Engineer: The target is the universal stress protein UspA from Coriobacteriia.

Target sequence: MAQYARIFAALDGGSTQEAVARRAVQVAHNSGAELLFGHVIDSVPYEANGIDFAALCEDGKKNLEHDLAAILAEAKEDPNIVSVDLKVHAGRITDTLAESLIEPFEPDLVICGARGLSNLKYAFVGSVSTYLIRNIKCDVLVVKPEHHDSVKL

Starting minibinder: GKIVEIPEDITKEEIKEIAKKLLESIKKGESPEEVEYRLPSEEDMKIFKDHFFRAYFIASDLLNYYPSLLIGVERHPDGTYSVIVRRLKPN

Modelled complex:
């Protein structure tokens, strides 16, 4: 695997995020990289309700830090990993991911999950993988889930 | 690895079939660790990526089978492009 300097890991808040996070730490350790975890909360469902997006993002960040506490601690204690950060934004998912998280960080690797493409009608975090593969110019690592439901389509 | 030359006149349906065949070969353990798809231009590369990976991940979801992949793009000096798909060994 190539050696990477700046790794962005896209978290979906769901079934694939632990697998993405564990692989991101492994690659960052092996590469001696800066590591940024990012999550976008889709703002479209909340726009008509007067929701405080800053509070929504703060709550989302706390939930991710809780759910990934062991993984984040391992990464922050790893002397081979240059830096570890986690950012949550709200907005239109793919626009916000590109403009607020990826472009400012300038990664040479983006890591994302493999699941959730069968329902292309909705902009799920899982469909982010297809967007990233189609549109991001750096290498993309698509990670299989550690656990996946046996739900059939 | 394997090198696959993609012609200028490839159809959307042919791209989908290539994507499904790659997924099937990975599932059977018959795929090489790396496949390089060579495209004649940047525009052809972008069209290929869009249809290929859309079809690949639709098929992956239908089979409930999600192998890890490393995907890269290389630009060659002659103006051609490669989309490179690598299987990753789990560790």
């Amino acid at each position: 695997m190539a050696q990477y300097a700046r790794i962005f890991a896209a978290l979906d808040g769901g079934s694939t995020q632990e697998a993405v996070a564990r692989r991101a730490v492994q690659v960052a350790h092996n590469s001696g990289a800066e590591l940024l975890f990012g999550h976008v909360i889709d703002s479209v469902p909340y726009e008509a309700n007067g929701i405080d997006f800053a509070a929504l993002c703060e709550d989302g960040k706390k939930n991710l830090e809780h759910d990934l506490a062991a993984i984040l601690a391992e990464a922050k204690e790893d002397p081979n990993i240059v830096s570890v950060d986690l950012k949550v934004h709200a907005g239109r998912i793919t626009d916000t991911l590109a403009e607020s998280l990826i472009e400012p960080f300038e990664p040479d690797l983006v890591i994302c999950g493999a699941r959730g493409l069968s329902n292309l009608k909705y902009a799920f975090v899982g469909s982010v993988s297809t967007y990233l593969i189609r549109n991001i110019k750096c290498d993309v690592l698509v990670v299989k889930p550690e656990h996946h439901d046996s739900v059939k389509l | 690895g394997k090198i696959v030359e993609i012609p200028e006149d490839i159809t959307k349906e042919e791209i989908k079939e290539i994507a499904k065949k790659l997924l099937e070969s990975i599932k059977k353990g018959e795929s090489p660790e790396e496949v390089e798809y060579r495209l004649p231009s940047e525009e052809d590369m972008k069209i290929f990526k869009d249809h290929f990976f859309r079809a690949y991940f639709i098929a992956s979801d239908l089979l409930n089978y999600y192998p890890s992949l490393l995907i890269g793009v290389e630009r060659h000096p002659d103006g051609t492009y490669s989309v490179i798909v690598r299987r990753l060994k789990p560790n």

Analyst: All structures and binding changes here come from computational prediction, with nothing measured in the lab.

Engineer: What does Y66I/L70F do to the binder?

Analyst: It underperforms the starting design in silico. The binder's loop residue Y66 rests against target A114, R115, K144 and P145, whereas isoleucine makes a backbone hydrogen bond to K144. On the binder's third strand, position 70 trades hydrophobic target L141 for charged D139, plausibly a poorer partner for phenylalanine. The pose shifts, and the start remains the parent.

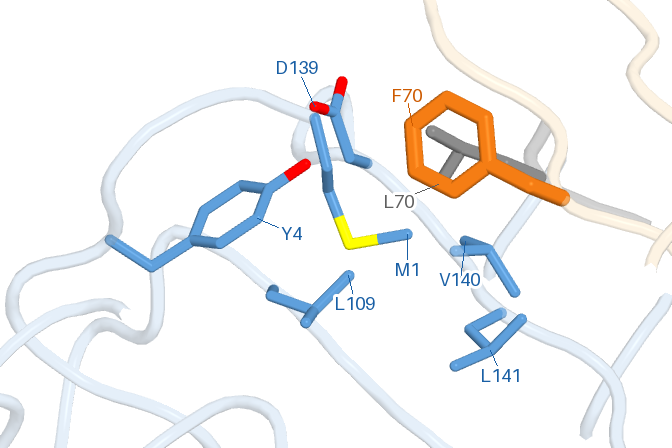
L70F near target D139 and L141, with the old side chain gray, the new one orange and target residues blue. Throughout, dashed lines are the polar contacts of just the one model drawn; the discussion ignores those that don't recur across predictions.

Engineer: How about Y66K/L69F?

Analyst: The modelled interface deteriorates sharply. Binder L69, on the third strand, pairs backbone to backbone with target V142, but this candidate cannot be placed reliably. Lysine near target R115 and K144 might be repelled, or phenylalanine might crowd the strand pairing.

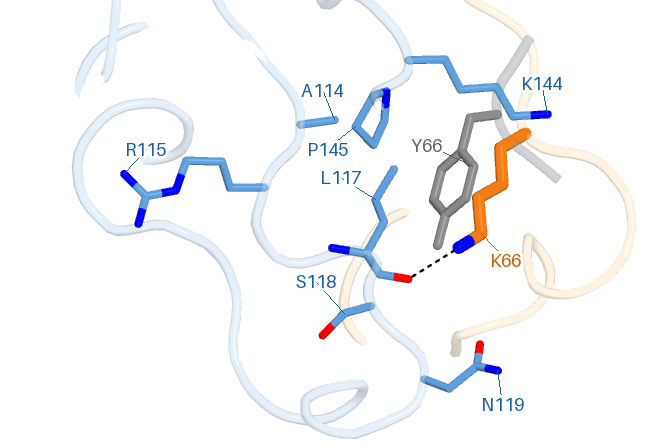
Y66K with target A114, R115, K144 and P145.

Engineer: And R54K/Y66Q?

Analyst: It ranks lower than the parent. On the binder's second helix, R54 sits near the like charge of target R134, while lysine hydrogen-bonds to target T130. That looks helpful, but glutamine at 66 only grazes target R115 and K144, so losing the ring's broad contact may outweigh it.

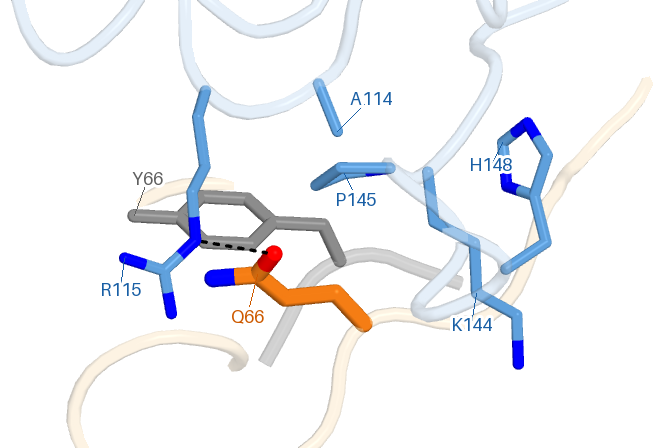
Y66Q with target A114, R115, K144 and P145.

Engineer: What happens with D50E/I71V?

Analyst: This pair is predicted to boost binding and becomes the parent. On the second helix, the longer glutamate keeps aspartate's salt bridge to target R134, which now also engages binder E43 and K46. On the third strand, valine gives up isoleucine's contact with target I133 but retains backbone bonding to target V140. Better engagement of R134 may explain the gain, though neither mutation is tested alone.

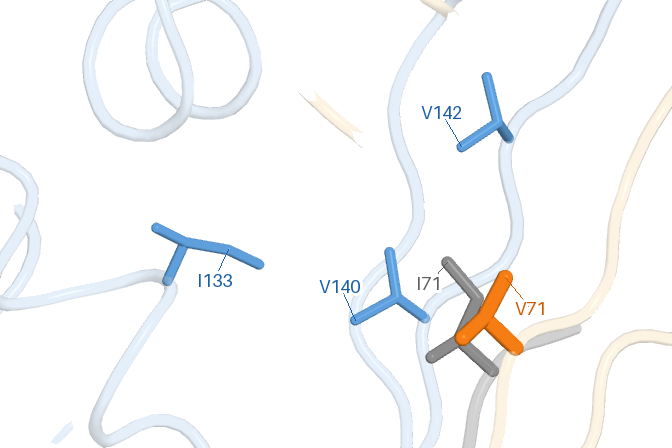
I71V with target I133, V140 and V142.

Engineer: Where does F53V/L69A land?

Analyst: It outperforms the parent in silico and replaces it, carrying D50E/I71V along. In the second helix, F53 lies against target F124, I133 and V140; valine meets I133 and V142. Alanine at 69 preserves the backbone pairing with V142. The pose shifts: binder R54 hydrogen-bonds to target T130, and binder F57 and D61 reach target K144, the latter through a salt bridge, while binder Y65 and S68 let go of it. Together, the smaller side chains may let the helix settle more favorably.

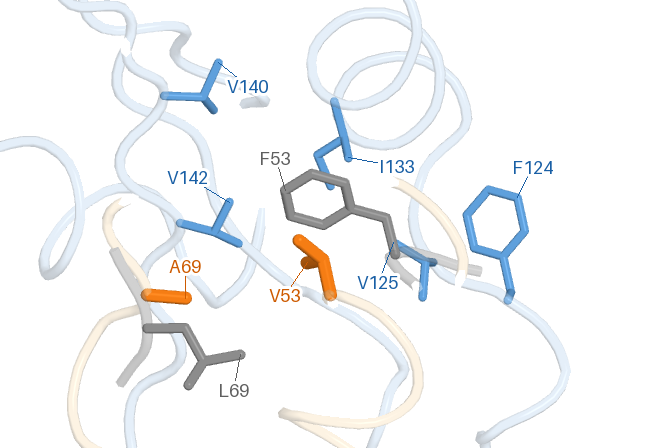
F53V/L69A with target F124, I133, V140 and V142.

Engineer: What about E50D/L88W?

Analyst: It ranks far lower, with no trustworthy binding arrangement. In the parent, binder E50 touches target T130 and pairs with R134, while L88, on the fourth strand, skims target R23 and L141. Aspartate reaches R134 in the starting design, so either the shifted pose needs a longer acid or tryptophan may be too bulky.

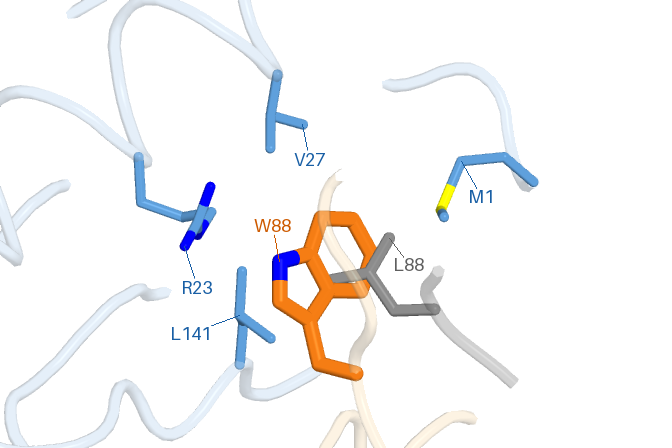
L88W with target M1, R23, V27 and L141.

Engineer: How does L70N/L88T fare?

Analyst: It is predicted to diminish binding greatly. Binder L70 sits against target L141, whereas asparagine only brushes it and neighbors such as Y4 and L109. Threonine at 88 retains just a faint touch on L141. Two polar replacements probably cover this hydrophobic patch poorly.

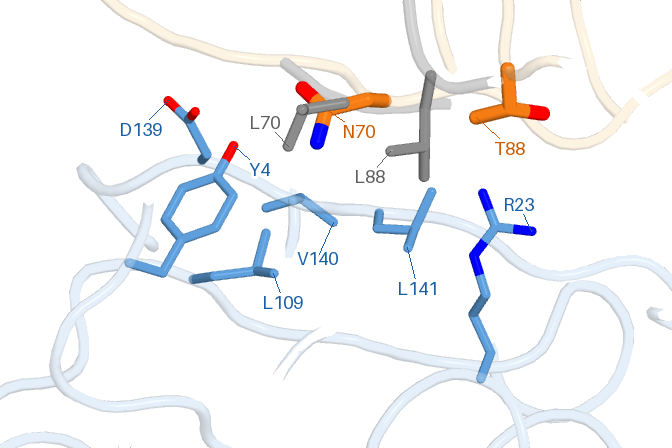
L70N/L88T with target Y4, L109 and L141.

Engineer: What comes of Y66F/V71L?

Analyst: The candidate underperforms badly in silico. Phenylalanine keeps tyrosine's contacts with target K144 and E146 and adds H147, while leucine keeps the backbone pairing with target V140. Elsewhere, binder S68 leaves target R23 and L141 for the backbone of K144, and binder I58 and D61 gain interactions with target S118. These exchanges don't readily explain so large a drop.

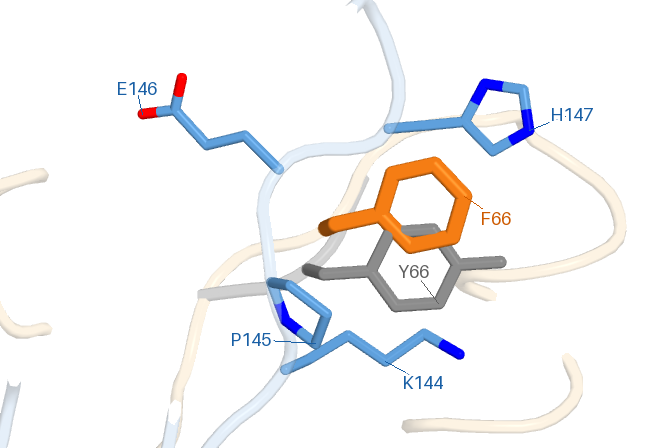
Y66F with target K144, E146 and H147.

Engineer: And N64Y/S68L, both in the binder's loop?

Analyst: The modelled interface deteriorates markedly. Binder N64 has no consistent partner, and tyrosine merely grazes target K144 and H148. Binder S68 hydrogen-bonds to target R23 and nestles against L141 and V143; leucine touches R23 and V143 but has no hydroxyl for that bond. The pose moves, and binder F57, D61 and Y66 all lose their interactions with K144, which may account for much of the cost.

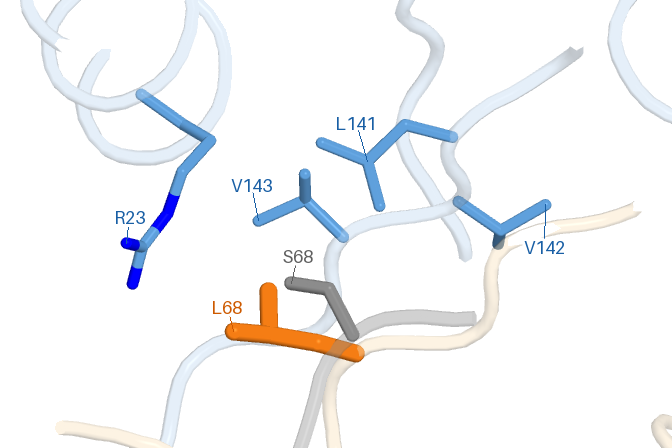
S68L with target R23, L141 and V143.

Engineer: What does S68T/R86Y give?

Analyst: A much lower rank than the parent. Binder R86, on the fourth strand, forms a salt bridge with target D139 that neutral tyrosine cannot reproduce. Threonine retains a hydroxyl at 68, yet loses serine's bond to target R23. In the shifted pose, neither new residue holds a lasting target contact.

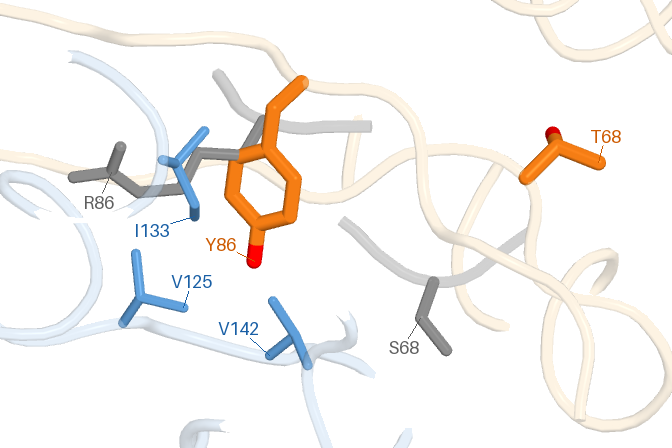
S68T/R86Y near target V125, I133 and V142, with the old binder laid onto the new pose.

Engineer: How about Y66F/L70T?

Analyst: Predicted binding diminishes steeply, and the binder's placement becomes uncertain. The mutations remove the hydroxyl of binder Y66, beside target K144 and E146, and the leucine covering target L141. Both positions also change in other lower-ranking candidates, so either could be responsible.

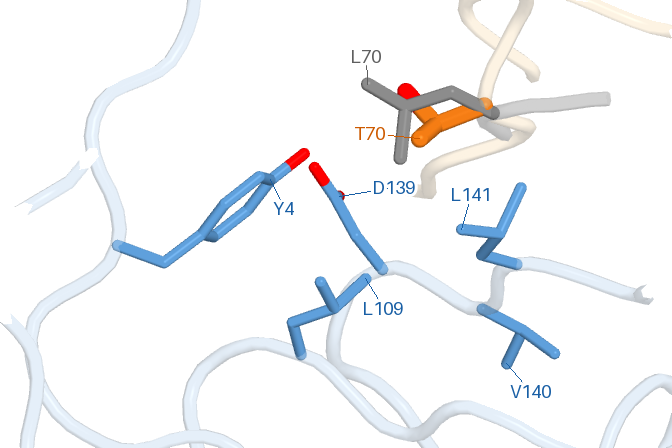
L70T with target Y4, L109 and L141.

Engineer: What is the effect of E42A/V53A?

Analyst: It heavily underperforms in silico, leaving no dependable pose. Alanine removes the charge that binder E42, on the second helix, pairs with target K137. It also shortens binder V53, which meets target I133 and V142. Valine may be about the size this spot needs, but the lost salt bridge could equally explain the result.

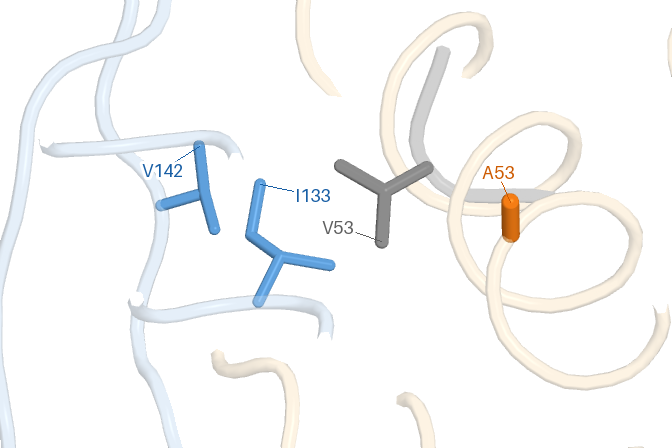
V53A near target I133 and V142, with the variant laid onto the earlier design's pose.

Engineer: And D61M/Y66D?

Analyst: The candidate ranks far below the parent, and its position on the target is unresolved. Binder D61, on the second helix, touches target S118 and pairs with K144, a salt bridge methionine cannot make. Aspartate at 66 removes the ring beside K144 and may put a negative charge near target E146.

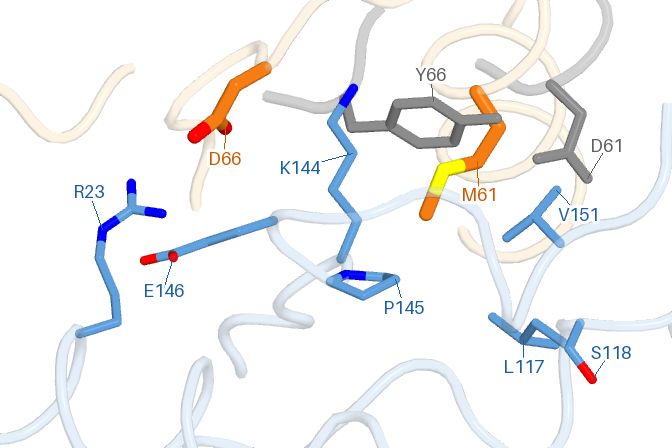
D61M/Y66D with target S118, K144 and E146.

Engineer: Where does R54V/V71A leave things?

Analyst: The modelled interface deteriorates severely, with no credible docking. Valine's side chain cannot replace binder R54's hydrogen bond to target T130. Alanine at 71 could in principle still bond to target V140 through its backbone, but it favors strands less than valine and may loosen that pairing.

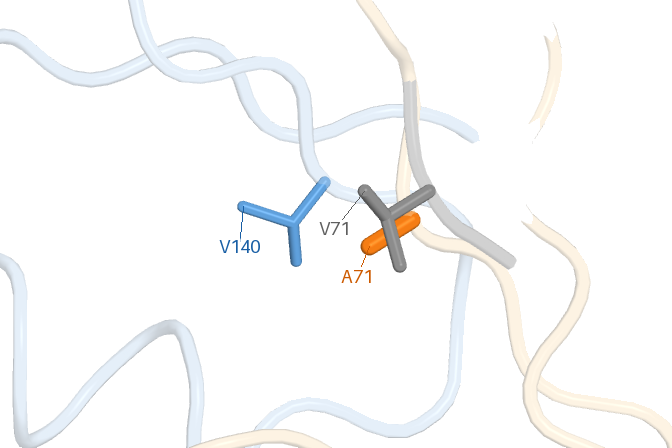
V71A with target V140.

Engineer: What about R54F/R86F?

Analyst: This is predicted to diminish binding substantially, and no convincing complex emerges. Both binder arginines have polar jobs: R54 bonds to target T130 and R86 pairs with target D139. Phenylalanine offers neither a side-chain hydrogen-bond donor nor a charge, which probably explains the loss.

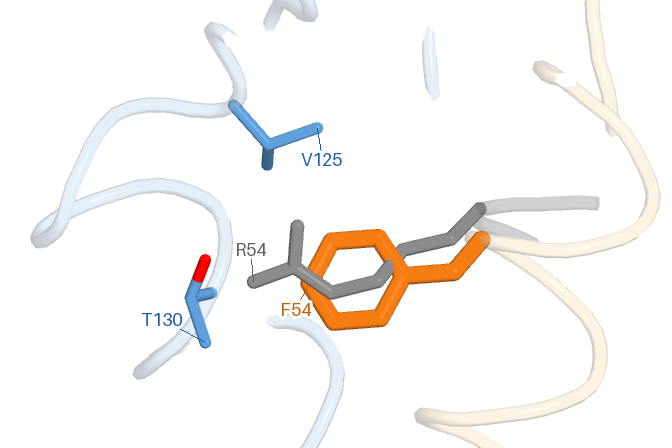
R54F with target V125 and T130.

Engineer: How does N64S/V73I do?

Analyst: It ranks much lower. Serine at 64, like asparagine, finds no stable partner. On the third strand, binder V73 lightly touches target K137 and D139, and isoleucine adds only a graze of C138. Yet the pose shifts, separating binder R54 from target T130 and binder S68 from target R23 and L141. The local contacts don't explain why it moves.

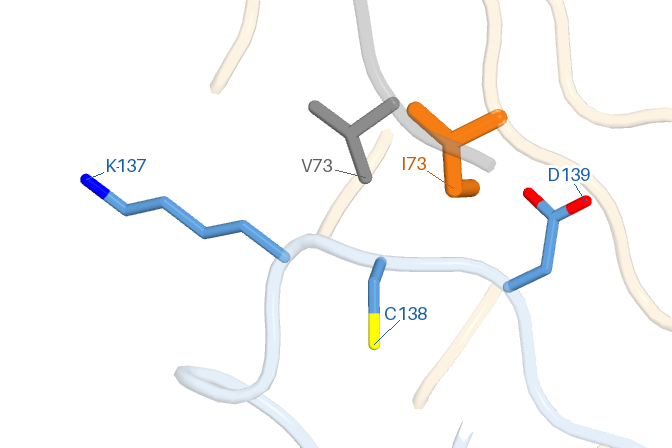
V73I with target K137, C138 and D139.

Engineer: Which design comes out best overall?

Analyst: The one carrying D50E/F53V/L69A/I71V. It ranks far higher than the start, and its interface is predicted with confidence.

Final sequence: GKIVEIPEDITKEEIKEIAKKLLESIKKGESPEEVEYRLPSEEDMKIFKEHFVRAYFIASDLLNYYPSALVGVERHPDGTYSVIVRRLKPN

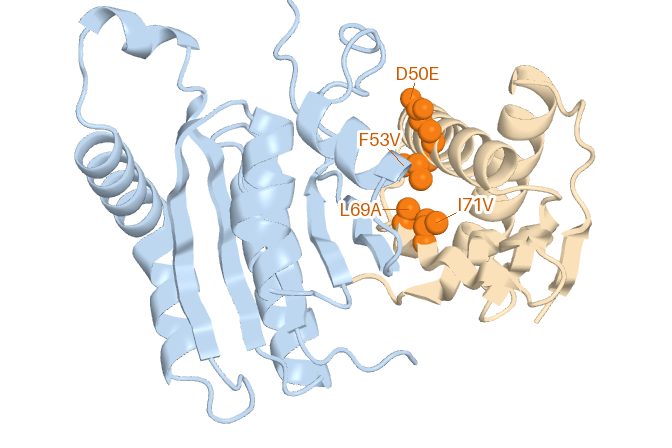
The whole final complex, with the target pale blue, the binder pale orange and side chains that differ from the start as orange spheres.

Engineer: So what does this target want from a binder?

Analyst: The predictions favor a strand that pairs with the target's V140 and V142 backbone, through binder V71 and A69, with L70 covering target L141. Alongside it, the helix supplies a compact hydrophobic V53 against target I133 and V142, F57 against A114, V142 and K144, and I58 against Y122.

Around that core, they favor complementary charges: binder E42, E50 and D61 face target K137, R134 and K144, and binder R86 faces D139. Binder K49 hydrogen-bonds to the backbone of target I133 and I136, R54 to T130, and a small S68 to R23. Tyrosine at 66 lies along target K144 and E146.

Because the mutations come in pairs, individual preferences remain inferences. Still, the predictions argue against replacing binder Y66 or L70, putting bulk at 68 or 69, trimming 53 or 71 to alanine, and swapping the charged contacts for hydrophobic side chains.